The surface that this antibody Fv covers on FAD assembly factor SdhE, from Candidatus Endolissoclinum faulkneri, is mostly helical and rich in charge. One helix presents several acidic side chains and then a histidine and an asparagine, with arginines nearby and a lysine-glutamate pair to one side. Every structure and binding outcome described here comes from computation, not measurement.

The target sequence is: MTKALEARKKQLRYRSTHTGSKDTELILGQFANKHLESLGESDLDKYEHLLNIEHNLLYRLITNKKIPDKELDTSVLQMLRMLTLNCIK

The starting antibody is: VH: EVKLHQSGAELVNPGASVKISCKAPGYTYTGFRMEWVKQRPGHGLEWIGEINTYNGFTNYNEKFKDKATFTADTSSNTAYMQLSSLTSDDSAVYYCAKRPLFYWGQGTTVTVSS VL: DIELTQSPSSMYASLGERVTITCKASQDSSNYMNWFQQKPGKSPKTLIYHADDLMDGVPSRFSGSGSGQDYSLIISSLEFEDMGIYYCLQKVNGIFTFGGGTKLELK

Predicted complex (target, then binder):
């Protein structure tokens, strides 16, 4: 694993817990703890793109309140939605 | 199909600089990654580099690190590439492409003349 | 160091024929392999991303396959509108590399 990949994962872990929204940070923090270290570059691109979404829209996507377009309809979003079932109870 | 909008064709003198813009259609993001690609007549596609507009970080193909400079205005969803010290080898069509799915711009033709 | 070999460089094919274009990576790209079509005078268009995921609006006769170092773009039954140049693209360690392209022409 390259230094660049390690640095990218560290940055994404930080972003997962610093979104500015408590509800999204809870779900994203759990995802980062559980999955982030095992993601390849393809899945890291998918996750990073989700983190770039404005937090209100992201929360609606994660909680199944918004149908994603193709760019967002990824396996990573599905993993986040599965974690939502455990976090929002 | 989603298309990015690039600035128009440029006819420039050797040694000059140009700045090409590339605007992504609007939806709310805190940033995106934009790729820049060169295509000369009779040549294939060459990756120039990328900018992550979330943090301003750039990653250049070593071949182009002294030729291209990337900037961005995240509030307008616009990325820029400046090409400096232009020579005839820089005459090409330049594309932007937005990740993760590579939505392409229409291309910007740069012609370096005497 | 990072090389992406696309084959063939050009080919002729008949309507209805199955067409296969290959890209061989010098390193495992972990399914980060995109395929693009470029028609004359137009910008490239993404067909396949992440090895086998088809873009919306791309005909189902297009498919991608492969893993590790060996990837293919397949057109199951060639149509007239499929003429053009096809490129693959890999990403390894933050570096994108295009294949050399495949010019597809009618026989």
């Amino acid at each position: 694993m390259t230094k660049a990949l390690e640095a990218r994962k560290k940055q994404l872990r930080y972003r997962s817990t610093h979104t500015g929204s408590k509800d999204t940070e809870l779900i994203l923090g759990q995802f980062a703890n559980k999955h982030l270290e095992s993601l390849g570059e393809s899945d890291l691109d998918k996750y990073e793109h989700l983190l770039n979404i404005e937090h209100n829209l992201l929360y609606r996507l994660i909680t199944n309140k918004k149908i994603p377009d193709k760019e967002l309809d990824t396996s990573v979003l599905q993993m986040l939605r599965m974690l939502t079932l455990n976090c929002i109870k | 199909e989603v298309k990015l909008h690039q600035s128009g064709a440029e006819l420039v003198n050797p040694g000059a600089s140009v700045k090409i813009s590339c605007k992504a259609p609007g939806y709310t993001y805190t940033g995106f990654r934009m790729e820049w690609v060169k295509q000369r007549p009779g040549h294939g596609l060459e990756w120039i580099g990328e900018i992550n507009t979330y943090n301003g970080f750039t990653n250049y193909n070593e071949k182009f690190k002294d030729k291209a400079t990337f900037t961005a205005d995240t509030s307008s969803n616009t990325a820029y590439m400046q090409l400096s010290s232009l020579t005839s080898d820089d005459s090409a069509v330049y594309y932007c492409a937005k990740r993760p799915l590579f939505y392409w711009g229409q291309g910007t033709t740069v012609t370096v003349s005497s | 160091d990072i090389e992406l070999t696309q084959s063939p460089s050009s080919m002729y094919a008949s309507l209805g024929e199955r067409v296969t274009i290959t890209c061989k990576a010098s390193q495992d790209s972990s399914n980060y392999m995109n395929w693009f079509q470029q028609k004359p005078g137009k910008s490239p268009k993404t067909l396949i991303y992440h090895a086998d995921d088809l873009m919306d609006g791309v005909p189902s006769r297009f498919s991608g396959s492969g893993s590790g170092q060996d990837y293919s773009l397949i057109i199951s039954s060639l149509e007239f509108e499929d003429m053009g140049i096809y490129y693959c693209l890999q990403k390894v360690n933050g570096i994108f590399t295009f294949g050399g392209g495949t010019k597809l022409e009618l026989k």

Binder residues carry the prefix HC (heavy chain) or LC (light chain), and residues without a prefix belong to the target. Numbering runs sequentially along each chain and follows no antibody scheme. In the starting model, CDR-H1 lies against Asn52, HC Arg33 pairs with Glu48, CDR-H3 reaches from Asp45 to Glu71, and the light chain meets Glu41, Ser42, Asp45 and Lys70. Each mutant is built on, and compared with, the best design so far, called the incumbent.

The predicted verdict on LC K91R, in CDR-L3, is improved binding. LC Lys91 forms salt bridges with both Glu41 and Asp45, close to the like charge of Arg8. The arginine gives up Asp45 but keeps the bridge to Glu41 and packs against that residue. Its broad, flat guanidinium group may suit this carboxylate better than a compact ammonium group does. The mutant becomes the incumbent.

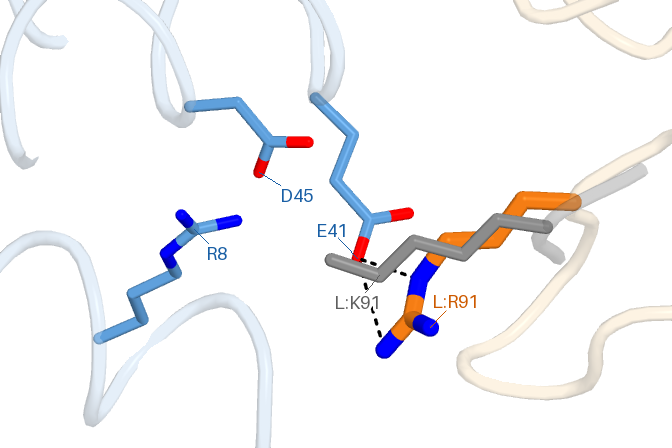
LC K91R beside Arg8, Glu41 and Asp45, with the old side chain in gray, the new one in orange and target residues in blue. Only one of the repeated predictions is pictured each time, with dashes for its possible hydrogen bonds; the text follows the consensus of the predictions, so the two can differ.

Judged against the incumbent, HC T30N has a modelled hold that is neither firmer nor looser. In CDR-H1, threonine and asparagine both pack against Asn52 and share a main-chain hydrogen bond with it. The threonine's additional bond to the Asn52 backbone disappears at no evident cost, which suggests that it contributes little. The incumbent stays.

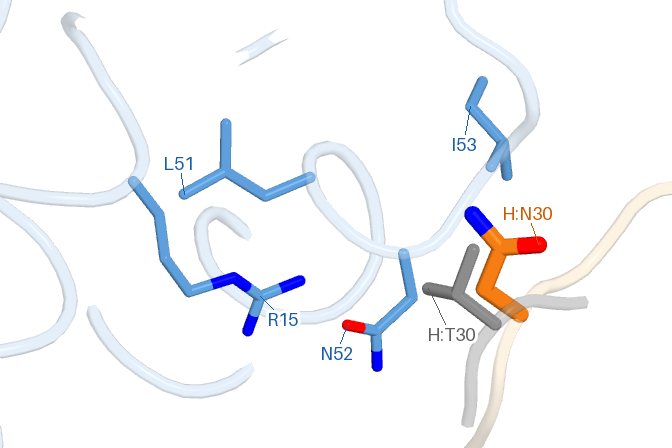
HC T30N with Arg15, Leu51, Asn52 and Ile53.

With HC R99G/L101A and LC H50E, predicted affinity probably sinks below the incumbent's. In CDR-H3, glycine removes the salt bridge from HC Arg99 to Asp45, and alanine only grazes Glu71 where leucine lay against both Lys70 and Glu71. In CDR-L2, LC His50 packed on Ser42 and Lys46. The glutamate hydrogen-bonds to the first and forms a salt bridge with the second, but also approaches the like charge of Asp43. The pose shifts, rearranging the CDR-H1 contacts, so blame is hard to assign. None of the three is kept.

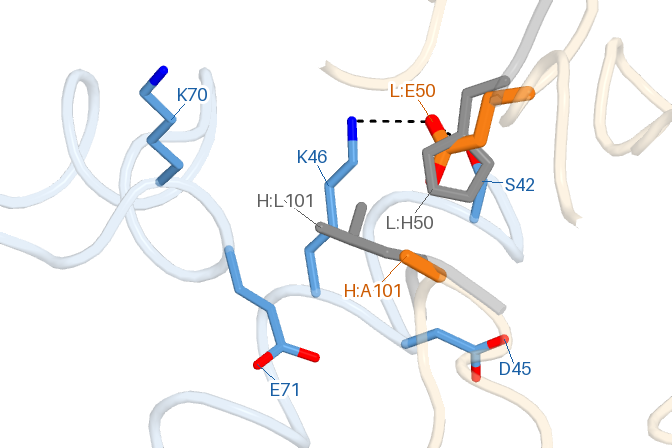
LC H50E and HC L101A with Ser42, Asp45, Lys46, Lys70 and Glu71.

HC P100Y yields a binder expected to grip the target far less firmly. The proline in CDR-H3 rests against His49 and Glu71. Tyrosine is much larger and frees a backbone that proline constrains, but the mutant cannot be placed on the target with confidence, so there are no reliable contacts to explain the loss. It is set aside.

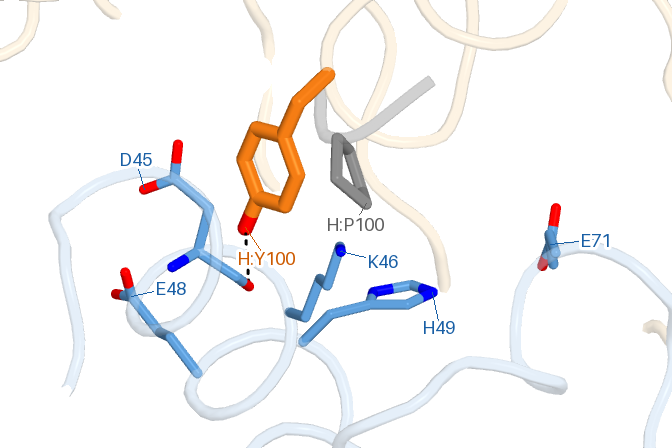
HC P100Y with Asp45, Lys46, Glu48, His49 and Glu71.

HC T30N/P100Y/L101R makes predicted binding stronger. Here HC Tyr100 keeps the proline's partners, extends to Asp45 and Lys46, and hydrogen-bonds to the backbone of Glu71. HC Arg101 gives up the leucine's contact with Lys70 and forms a salt bridge with Glu71, while HC Lys98 loses its own bridge to that residue. HC Asn30 behaves as before. The same tyrosine thus fares very differently in new company, perhaps because the neighboring arginine anchors the loop where the ring can fit. All three mutations pass into the new incumbent.

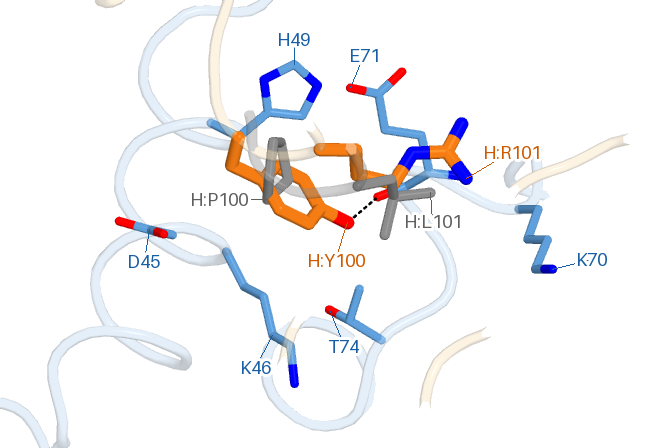
HC P100Y/L101R with Asp45, Lys46, His49, Lys70, Glu71 and Thr74.

For HC N30D/Y54G with LC N93P, the computed verdict is much worse binding. HC Asp30 retains the main-chain bond to Asn52 but no longer packs on it. In CDR-H2, glycine removes the ring that lay against Arg15, a natural partner for an aromatic face. In CDR-L3, proline touches Leu5 but, having no amide hydrogen, cannot donate a backbone bond to Glu41 as LC Asn93 could. Any of these losses may matter, and the mutant is dropped.

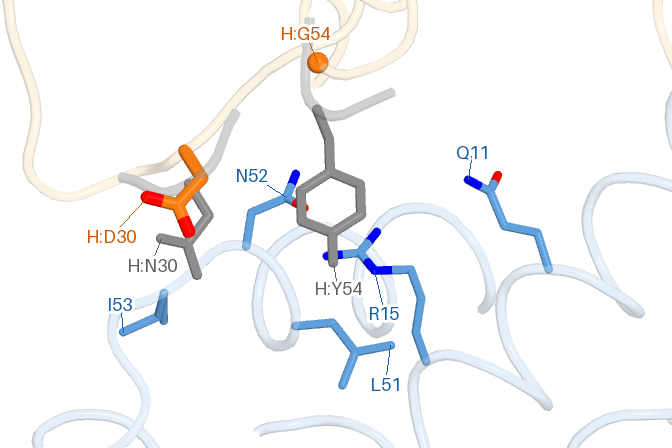
HC N30D/Y54G with Gln11, Arg15, Leu51, Asn52 and Ile53.

Set against the incumbent, the HC G31P/F32L mutant's predicted hold is far looser. HC Pro31 keeps the glycine's backbone bond to Asn52 and adds some packing, while HC Leu32 loses the phenylalanine's faint contact there. More is lost next door: HC Asn30 gives up its main-chain bond to Asn52, and HC Tyr29 leaves Asn52 and Ile53. A stiffer backbone, a smaller supporting side chain or both probably reshape CDR-H1. The incumbent stands.

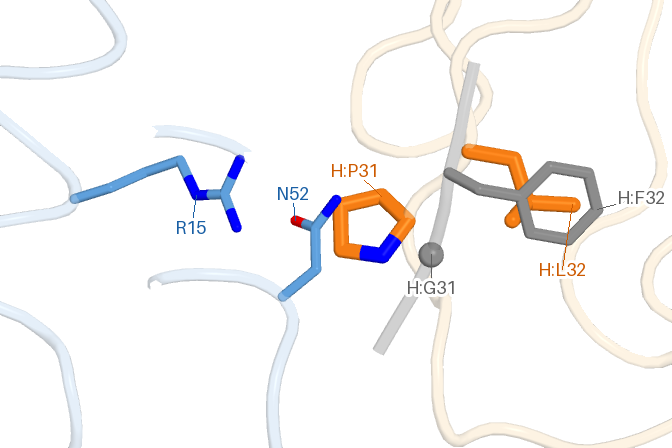
HC G31P/F32L with Arg15 and Asn52.

The computed affinity of LC G94Y probably falls far below the incumbent's. The glycine in CDR-L3 bonds to Glu41 through its backbone. Tyrosine packs on Leu5 and Glu41, but that bond disappears, as do the one from LC Asn93 and the distant salt bridge between LC Asp56 and Lys70. A bulky side chain seems to keep the loop's main chain from the carboxylate, and the new packing does not compensate. Glycine is retained.

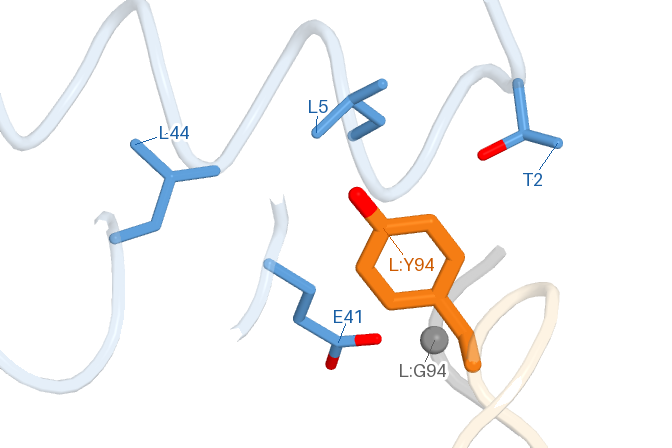
LC G94Y with Thr2, Leu5, Glu41 and Leu44.

HC Y29R/N55A gives a binder predicted to grip about as firmly as the incumbent. HC Tyr29, in CDR-H1, packs on His49, Asn52 and Ile53, whereas arginine finds no lasting partner. In CDR-H2, alanine skims Gln11 just as asparagine did. New hydrogen bonds, from HC Asn30 to the backbones of Leu51 and Ile53 and from HC Asn52 to Gln11, may offset the missing ring. Neither mutation is adopted.

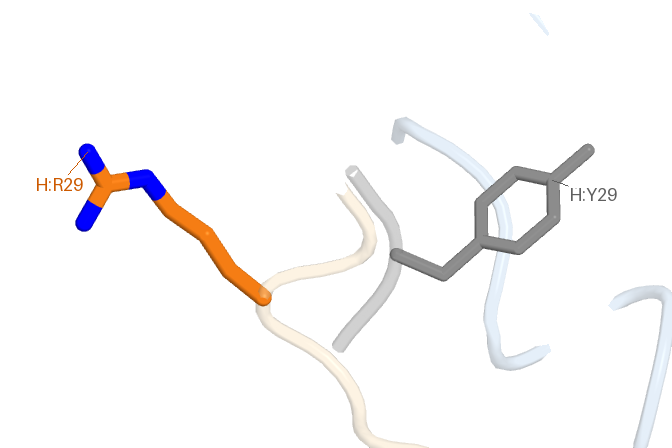
HC Y29R, with the old binder laid onto the new pose and no target residue close enough to be drawn.

HC R101P with LC R91K makes modelled binding much weaker. Proline still touches Glu71 but cannot form the arginine's salt bridge, and HC Tyr100 stops packing on that residue too. LC Lys91 makes the same contacts as the arginine it replaces, including the bridge to Glu41 and the approach to Arg8, although LC Asn93 loses its bond to Glu41. The result fits a role for HC Arg101 in supporting the tyrosine, but lysine was already the poorer choice at LC 91, so the cost may be shared. Both arginines stay.

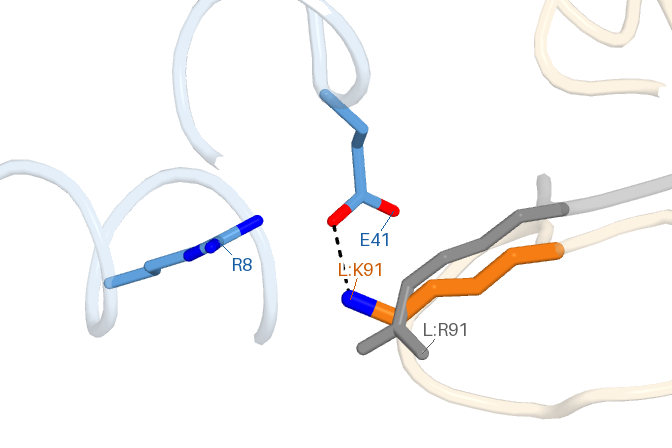
LC R91K with Arg8 and Glu41.

The predicted verdict on HC Y29K is steady binding. Lysine only brushes Asn52 and Glu54, in place of the tyrosine's packing from His49 to Ile53. HC Asn30 again picks up bonds to the Leu51 and Ile53 backbones, and HC Tyr103 gains one to Glu71. The ring appears replaceable, at least when its neighbors can adjust. The incumbent is unchanged.

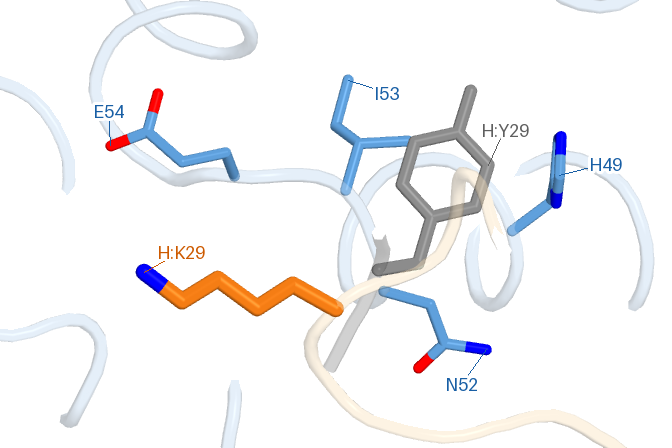
HC Y29K with His49, Asn52, Ile53 and Glu54.

Measured against the incumbent's, the predicted hold of HC Y29P with LC Y32W/G94K is much looser. HC Pro29 touches only Glu54, and HC Asn30 loses its main-chain bond to Asn52. In CDR-L1, tryptophan keeps the tyrosine's hydrogen bond to Asp45 and its packing on Glu41 and Ser42, but not its packing on Asp45. LC Lys94 reaches Ala4 without pairing with Glu41, and the backbone bonds from LC 93 and 94 both vanish. This echoes LC G94Y, though the three mutations cannot be separated. All are discarded.

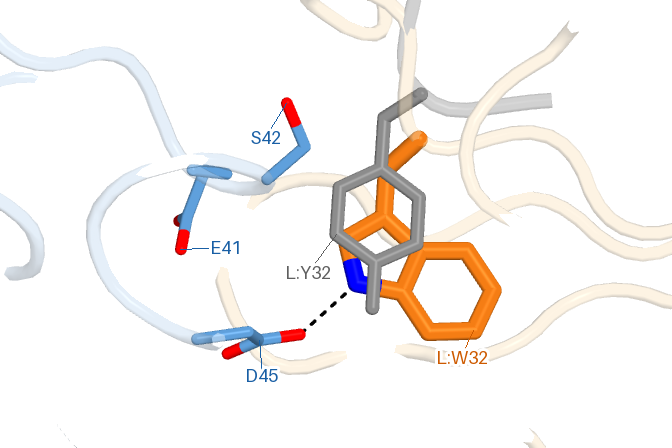
LC Y32W with Glu41, Ser42 and Asp45.

For LC Y32L/R91G, expected affinity probably drops well below the incumbent's. Leucine still packs on Glu41 and Ser42 but has no polar group to offer Asp45. Glycine removes the salt bridge to Glu41, and LC Gly94 loses its backbone bond there as well. Two carboxylates are left with fewer partners, a likely cause of the decline, and the mutant is not kept.

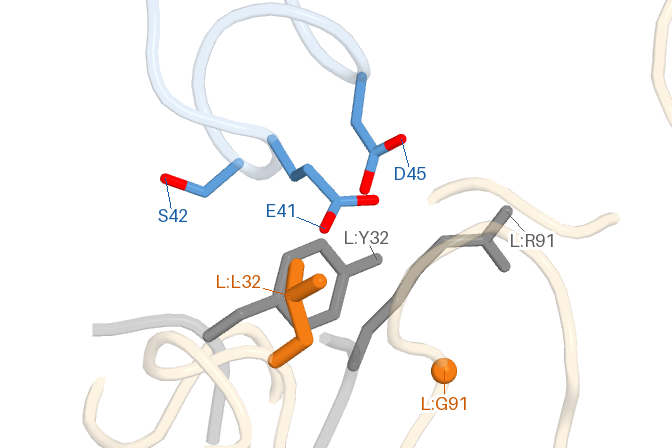
LC Y32L/R91G with Glu41, Ser42 and Asp45.

The reversion HC N30T yields a binder computed to grip just as firmly. Threonine preserves the main-chain bond to Asn52 and trades the asparagine's packing for a second bond to that backbone. Since this exchange is neutral in both directions, the earlier gain from HC T30N/P100Y/L101R most likely belongs to the CDR-H3 pair. The incumbent keeps its asparagine.

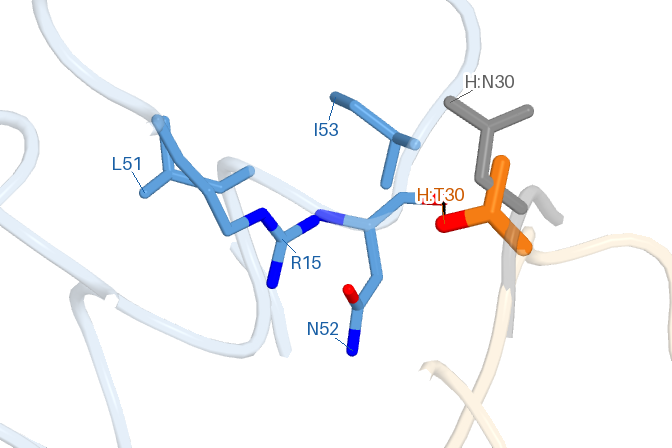
HC N30T with Arg15, Leu51, Asn52 and Ile53.

HC N55D with LC V92H makes predicted binding stronger. Where asparagine merely skimmed Gln11, aspartate forms a hydrogen bond, a carboxylate being a good acceptor for a glutamine amide. In CDR-L3, histidine stays as marginal to Glu41 as valine was. Elsewhere HC Phe57 settles on Ala7, HC Asn30 bonds to the Leu51 backbone, and HC Tyr29 moves from His49 and Asn52 toward Glu54. The aspartate offers the more visible explanation, but neither mutation is tested alone. Both are carried forward.

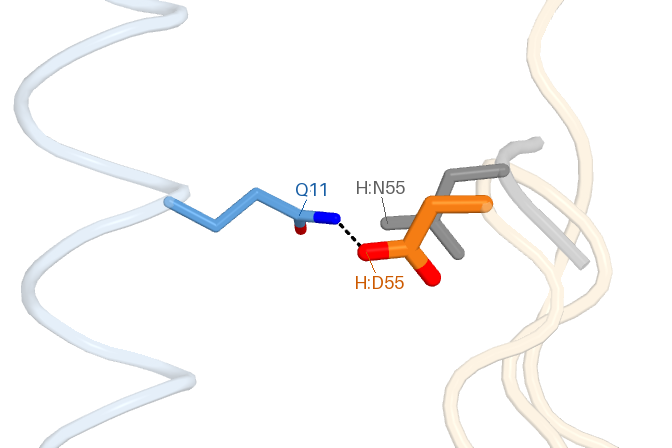
HC N55D with Gln11.

This mutant is the best design overall. It carries HC T30N/N55D/P100Y/L101R and LC K91R/V92H, has a confidently modelled interface, and is predicted to bind far better than the starting antibody.

Its sequence is: VH: EVKLHQSGAELVNPGASVKISCKAPGYTYNGFRMEWVKQRPGHGLEWIGEINTYDGFTNYNEKFKDKATFTADTSSNTAYMQLSSLTSDDSAVYYCAKRYRFYWGQGTTVTVSS VL: DIELTQSPSSMYASLGERVTITCKASQDSSNYMNWFQQKPGKSPKTLIYHADDLMDGVPSRFSGSGSGQDYSLIISSLEFEDMGIYYCLQRHNGIFTFGGGTKLELK

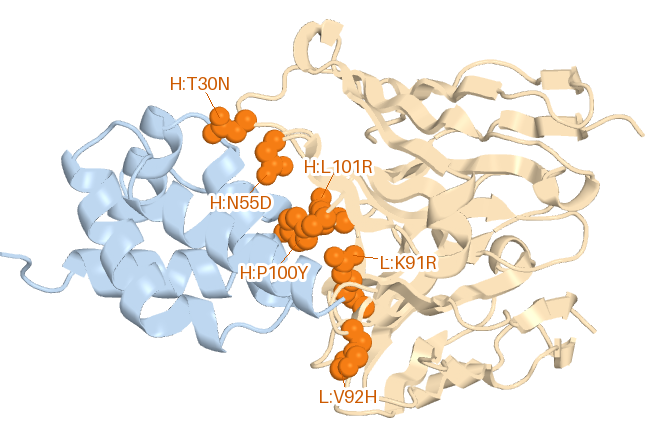
The whole final complex, with the target in pale blue, the binder in pale orange and side chains that differ from the start as orange spheres.

The predictions favor a binder that answers the target's carboxylates with positive charge and hydrogen-bond donors. Glu41 is best served by arginine at LC 91 and by the backbone of LC 93 and 94, with glycine at the latter. Asp45 takes HC Arg99 and a donor ring such as LC Tyr32, while Glu48 pairs with HC Arg33, which is never varied. Glu71 favors HC Tyr100 together with HC Arg101, and that tyrosine fares poorly beside leucine.

Around Asn52, the main chain of CDR-H1 seems to matter more than the side chains at HC 29 and 30: the former tolerates lysine or arginine, the latter threonine or asparagine. The best design also keeps an aromatic ring at HC 54 against Arg15 and places an acceptor at HC 55 for Gln11, though neither is isolated. The predictions argue against bulk at LC 94 and against stripping polar partners from the acidic residues. Every mutant that introduces proline into these loops also fares far worse, although always alongside other mutations.